# Tuning a minibinder against a YgjP-like metallopeptidase domain

The starting design is a 65-residue minibinder that lays two helices and a C-terminal tail against its target, a YgjP-like metallopeptidase domain-containing protein from unclassified Desulfobacteraceae. All structures and binding changes here are computed, and none has been measured.

Target sequence: MRQSQTIDFKEIGPVYFERSFRAKRLNISIRAPGKVRVGVPQTVTLDQAKIFVRCHIEWIQKHLNRLHKEAALPRPSNILNTLEKLAAEEKITKRVNDLAKRYGFAFNKLTIRSQKTKWGSCSSKNNLSLNMKLARLPQELMDYVIVHELVHTRIKNHSREFWSELEKYMPDARLKDSELNKYNLRLL

Starting binder: SREELEDILEELERLEARLIKQLKDGKGYPKSTIATIRRRLKKVRELIKIIKAILDNDKVIRPEA

Structure prediction before any mutation:
């Protein structure tokens, strides 16, 4: 037998046979994306190794099929992106409910969106829409946007009355509004 | 890498715990809020299953012989 050799089997495709000076027994290893390797001890002939593979065809097929199915799994970067989205949504949702309870606000529905132009909005029916990127702001600025939209459940414009109401909960609301302008939503 | 996958799994498990706590603490929340938290929890659990499956896929498989 040569030091290494690849032999095709009808049921399972190419199998890489390699002499292994350290191996005491024939062994089959299967690695992603579906490479089948057989370690062949020095005392074992290639014909014996081929018989060993034939005796384990079903086992090899089962594990190749499992690897094929699992190769369709999402990439880790896609999972991380989804995790980051879910974590941001959790953080913002929790804070909205905490502040609404603390200050005695009610709202109809909360939606967390990915928008390039707005930090938040409140509809005439008190449906809140908040930007997912709020989770990237300092806590006090995130709180400012949330309370701003909660006050809109009572006052639908940016009148003096709106700012007076907002300042009851956040006395430095105008300073926070100015600080928020330093953050470019499109660049986040 | 396997280390990156394990870090992601740990973060997912922490998020799962926070969502469960929100459901416990939020018994007075509107039905729509409860439904949203439950939907996110279901999605997090699905991702946990997926990443555990990816981690199992990296194992070297050998028969006993």

On the binder's first helix, L5, I8, L12 and L15 follow a largely hydrophobic target strip running from P76 to A87, while R18 and Q22 engage target E90. On the second helix, R40 reaches target E89 and T93, and L47, I50, I51 and I54 cover the target between L73 and T82. Between the helices, binder Y29 rests on target N97. The tail lies by target I28 to R31 and W59.

Every edit is to the binder, and each variant is built on and compared with the best design so far.

## Variant 1

What does I51→K + N57→A do?

Result: Computed binding goes down sharply. Both second-helix positions keep their partners, 51 against target I79 and 57 against target E70, so the contacts alone do not explain the drop. Placing a charge beside hydrophobic I79 may be costly, as may removing the asparagine's amide.

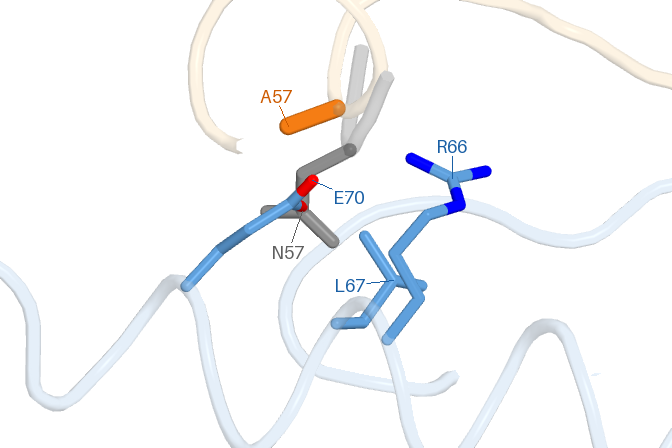
N57→A near target R66, L67 and E70, with the old side chain gray, the new one orange and target residues blue. Here and below, any dashes link polar atoms that lie close in one sampled model; the text goes by what most predictions agree on, which may be fewer bonds.

## Variant 2

How does L15→T + R62→K fare?

Result: The predicted loss is large, and the binder has no reliable placement. Binder L15 normally covers target L86, A87 and E90, which a small, polar threonine probably does less well. In the tail, lysine retains the positive charge that R62 holds near target R31 and R37.

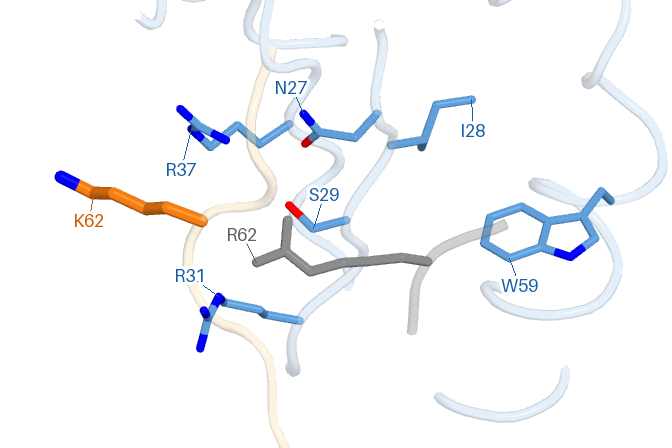
R62→K near target S29, R31 and R37, with the variant laid onto the earlier design's pose.

## Variant 3

What follows from L12→K + L47→F + A53→V?

Result: These edits are predicted to destabilize the complex severely, leaving its geometry uncertain. Lysine brings charge to a first-helix contact with target L83. The second helix gains bulk at 47, which meets target T82, and at 53, which only grazes target E70 and L73. Either charge or crowding could be responsible.

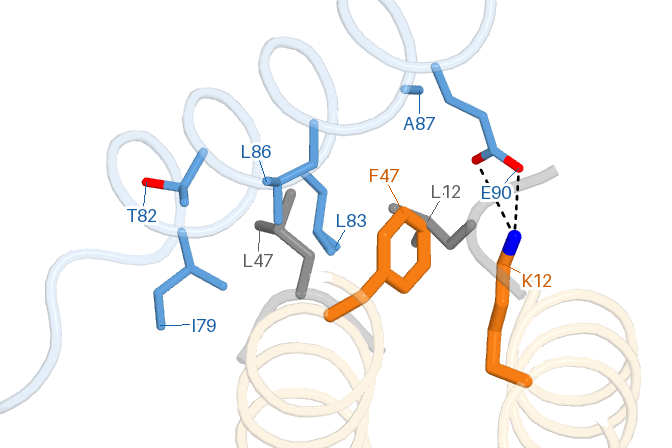
L47→F and L12→K beside target I79, T82, L83 and L86.

## Variant 4

What is the effect of L12→Y + L15→T + I50→P?

Result: The predicted effect is strongly negative, with no dependable binding arrangement. The variant replaces both leucines facing target L83 to A87. It also puts proline where binder I50 meets target P74, and because proline lacks a backbone NH, it may disrupt the second helix.

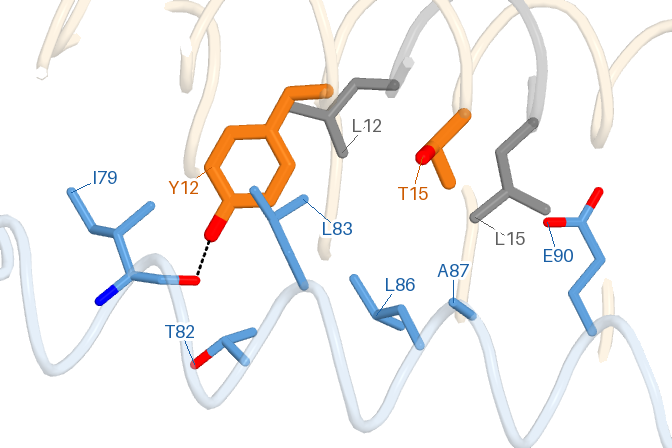
L12→Y and L15→T facing target L83, L86, A87 and E90.

## Variant 5

How does the complex respond to Q22→K + R40→F + I61→F?

Result: Computed binding falls steeply, and the binder's position is unresolved. Phenylalanine cannot reproduce binder R40's salt bridge to target E89 or its hydrogen bond to target T93. The other edits alter Q22, which hydrogen-bonds to target E90, and enlarge I61 beside target W59, H63 and R66.

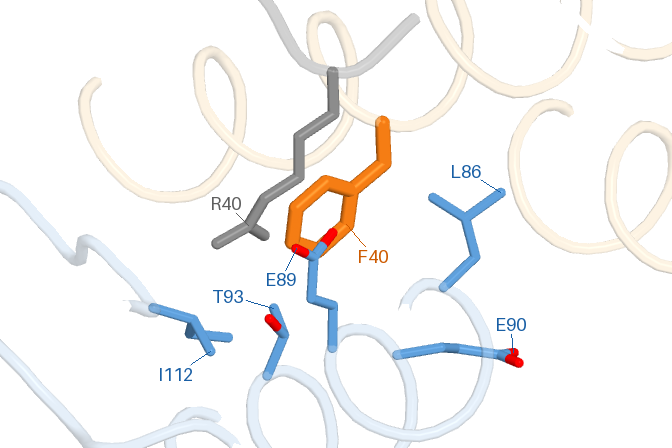
R40→F near target L86, E89 and T93.

## Variant 6

What happens with R18→A + Q22→Y + K43→L?

Result: The combination is predicted to be very harmful, and no trustworthy pose emerges. Binder R18 normally forms a salt bridge with target E90, while Q22 hydrogen-bonds to that residue's side chain and backbone. Replacing both plausibly costs more than leucine at 43 could recover against target L86.

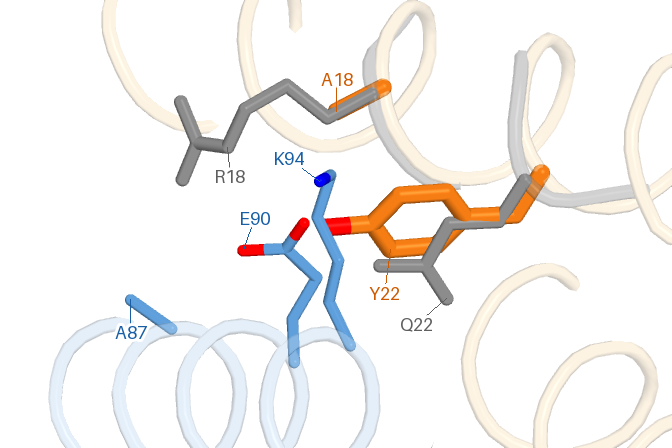
Q22→Y and R18→A near target A87, E90 and K94, with the variant laid onto the earlier design's pose.

## Variant 7

What does E11→D + L15→I change?

Result: There is a large predicted loss, and the binder cannot be placed with assurance. Aspartate shortens the side chain lying on target L83. Isoleucine keeps position 15 hydrophobic but branches closer to the backbone, which may fit target L86 and A87 poorly. Both replacements also favor helices less than the originals do.

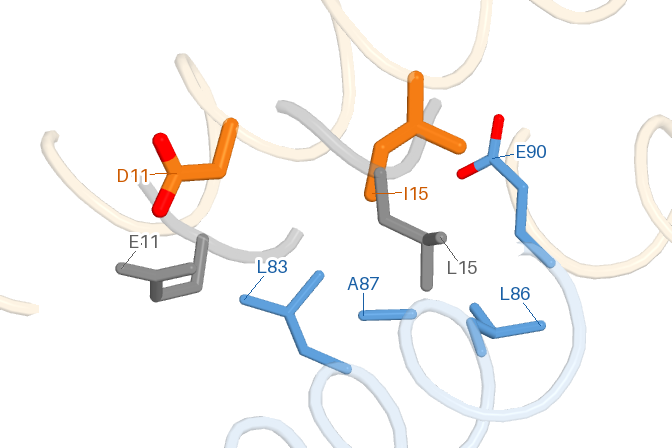
L15→I and E11→D opposite target L83, L86, A87 and E90.

## Variant 8

How does Y29→F + K43→L + I61→Y compare?

Result: Computed binding goes far down, without a settled pose. The binder loses a hydroxyl beside target N97 and a charge beside target L86. As in variant 5, an aromatic ring replaces I61 and might crowd target W59 and H63, though neither variant tests it alone.

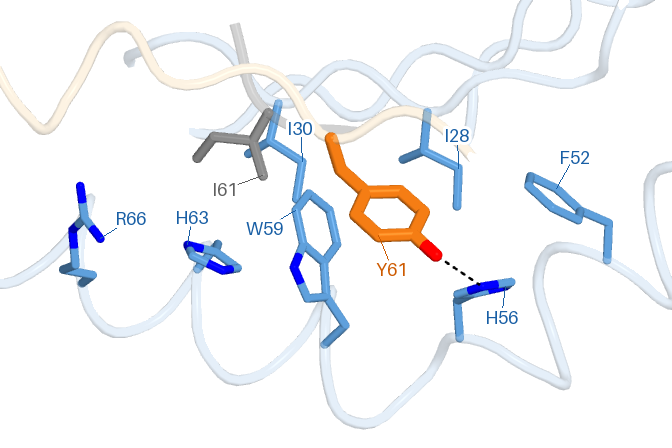
I61→Y among target I28, I30, W59, H63 and R66.

## Variant 9

What comes of Y29→N + I50→Y?

Result: The pair is predicted to be highly destabilizing, and the docking is uncertain. Asparagine removes the loop's ring from target N97, while tyrosine adds a ring where the second helix meets target P74. One site may be left underfilled and the other overfilled.

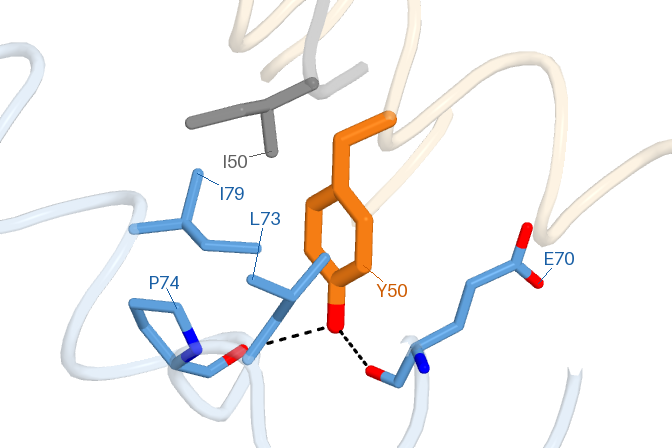
I50→Y near target E70, L73, P74 and I79.

## Variant 10

What does E11→F + L12→Y + V44→K do?

Result: The predicted effect is heavily negative, with no clear binding mode. Two large rings now occupy the positions that meet target L83, possibly crowding it. Lysine at 44 also introduces charge where valine lightly brushes hydrophobic target L86.

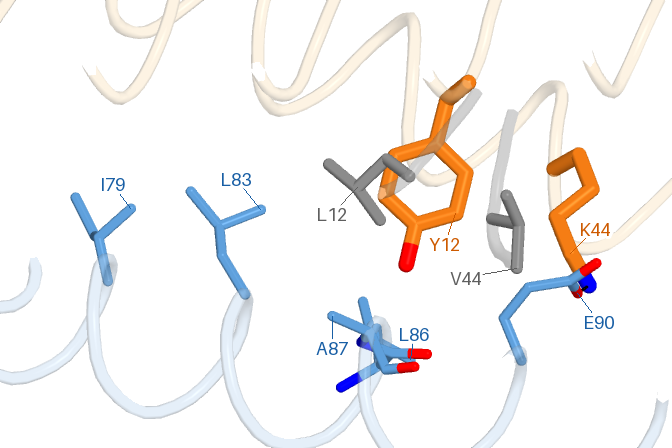
L12→Y and V44→K near target I79, L83 and L86.

## Variant 11

How does E11→Q + Y29→W + E64→D fare?

Result: Computed binding goes up, making this the best design so far. Binder D64 forms a salt bridge with target R25, whereas E64 has no stable partner. Q11 stays on target L83 without a charge, and W29 offers target N97 a broader ring. Any of these could help, even as binder I61 loses contact with target H63, and binder P63 with target I28 and W59.

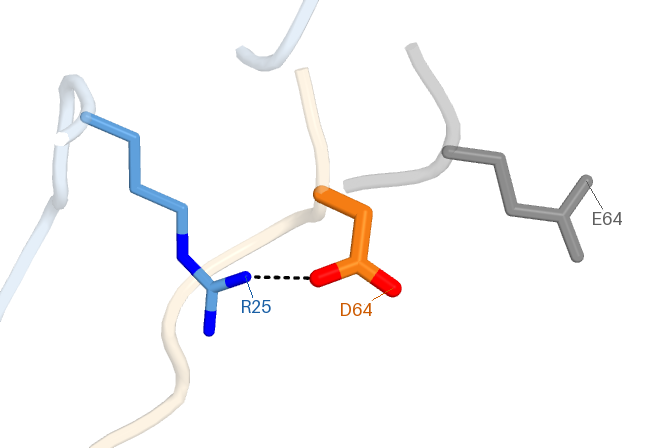
E64→D beside target R25, with the old binder laid onto the new pose.

## Variant 12

What follows from I54→T + V60→P?

Result: The edits are predicted to be roughly harmless but bring no gain, so they are not kept. Binder T54 loses the contact with target L73, and P60 only skims target S29 and R31. Binder N57 trades target E70 for L67 and a hydrogen bond to R66. Binder I61 regains target H63, while D64 loses its salt bridge. These shifts may cancel.

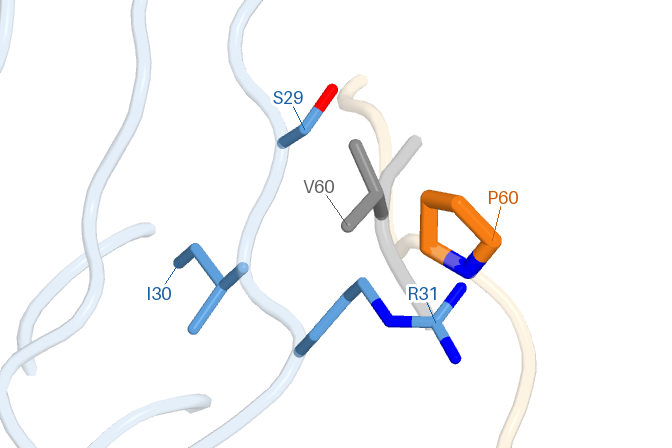
V60→P next to target S29, I30 and R31.

## Variant 13

What is the effect of Q11→K + L15→Y + V60→G?

Result: Computed binding drops greatly, and the pose becomes unreliable. Lysine adds charge beside target L83, and tyrosine may be too large for the leucine's site on target L86 and A87. Glycine removes only a faint contact with target S29, though it could loosen the tail.

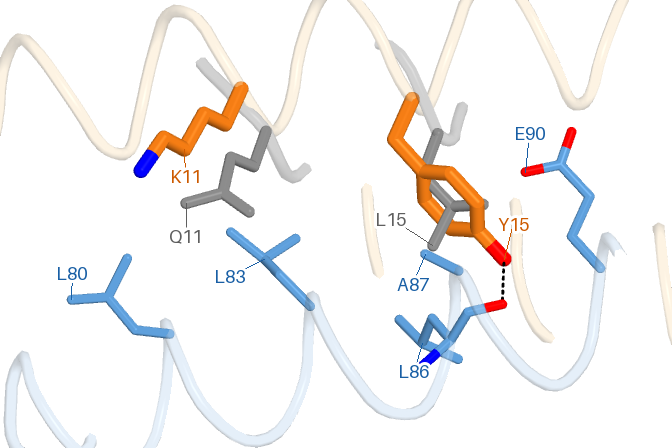
L15→Y and Q11→K facing target L83, L86, A87 and E90.

## Variant 14

What happens with V44→I + N57→Y?

Result: This is a predicted loss. Binder I44, like valine, hardly reaches target L86. Y57 lies against target R66, L67 and E70 but lacks the asparagine's hydrogen bond to E70. Together with variant 1, this suggests that the small amide suits this polar patch, although both tests include a second edit.

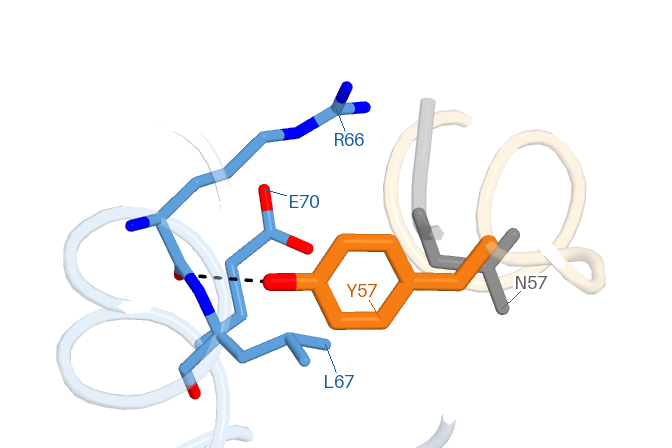
N57→Y against target R66, L67 and E70.

## Variant 15

How does L15→Q + S32→G compare?

Result: The variant is predicted to be very harmful, with no credible placement. Glutamine puts a polar group into the contact with target L86 and A87, and leucine again appears hard to replace. Glycine at 32 removes only a glancing contact with target N108, but could weaken the start of the second helix.

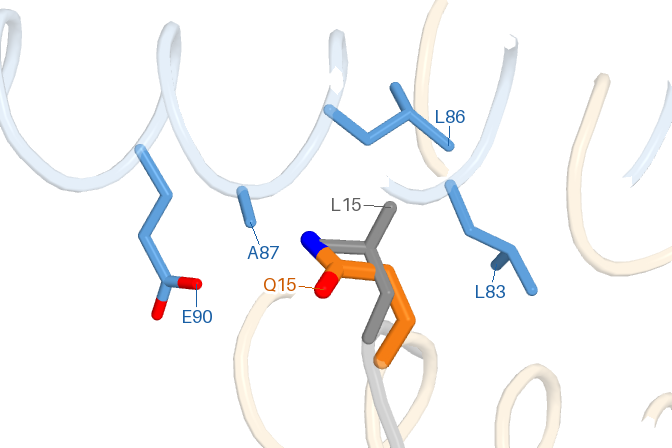
L15→Q opposite target L83, L86, A87 and E90.

## Variant 16

What does I51→M + I61→K change?

Result: The predicted effect is positive, and both edits join the best design so far. Binder M51 stays on target I79 and, unlike the lysine of variant 1, is uncharged. I61 by now only grazes target I28 and W59, whereas K61 makes a backbone hydrogen bond to W59. Binder P63 returns to target W59, A65 meets target F52, and N57 leaves target E70 to hydrogen-bond with R66's backbone. The rearranged tail may explain the gain, which comes despite losing the salt bridge between binder D64 and target R25.

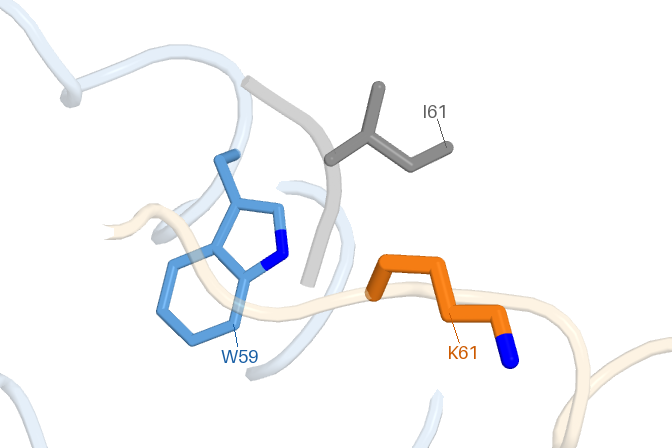
I61→K beside target W59, with the old binder laid onto the new pose.

## Variant 17

What comes of P30→A + S32→D + T36→K?

Result: These edits are predicted to stabilize the complex and are kept. On the second helix, binder K36 hydrogen-bonds to the backbone of target L110, where the shorter threonine makes no lasting contact. D32 settles against target K109, whose opposite charge may suit it. In the loop, A30 gives up proline's contact with target F107 and just brushes N108. The new contacts probably outweigh that loss, but their shares cannot be separated.

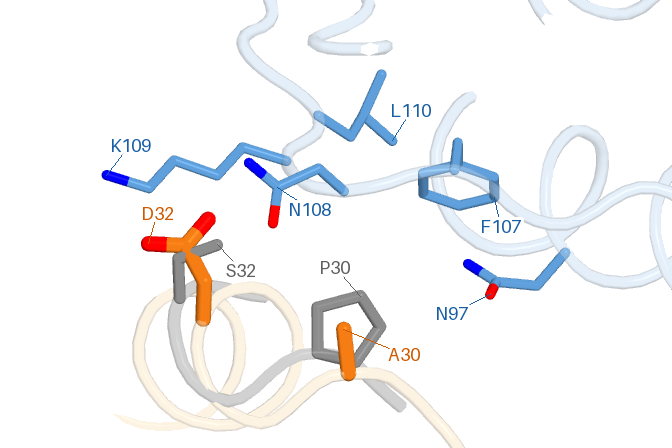
S32→D and P30→A near target F107, N108, K109 and L110.

## The final design

The best design overall is variant 17, carrying E11→Q + Y29→W + P30→A + S32→D + T36→K + I51→M + I61→K + E64→D. Its predicted binding is far better than the starting design's, and its interface is modelled with confidence.

Final binder: SREELEDILEQLERLEARLIKQLKDGKGWAKDTIAKIRRRLKKVRELIKIMKAILDNDKVKRPDA

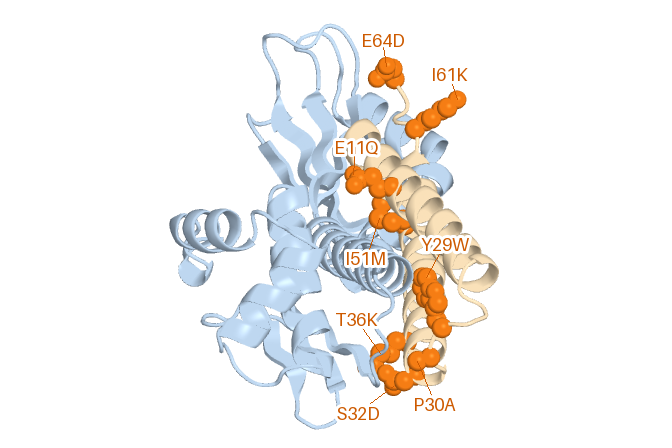
The whole final complex, with the target pale blue, the binder pale orange and side chains that differ from the start as orange spheres.

## What this target wants

The predictions favor aliphatic side chains along the target's hydrophobic strip. That means leucine at binder 12 and 15 for target L83 to A87, and L47, I50 and M51 around target I79. Beside this strip, they favor polar anchors: binder R18 and Q22 for target E90, and R40 for target E89 and T93.

At the edges, the favored design has neutral Q11 on target L83, W29 on target N97, and D32 and K36 along target K109 and L110. Binder N57 meets target R66, and the tail, with K61, lies across target W59 and F52.

The predictions argue against replacing L15, adding lysine or aromatic bulk along the strip, putting proline inside a helix, placing a ring at 57 or 61, or removing the polar anchors. Because every variant combines edits, these preferences are inferences rather than tests of single residues.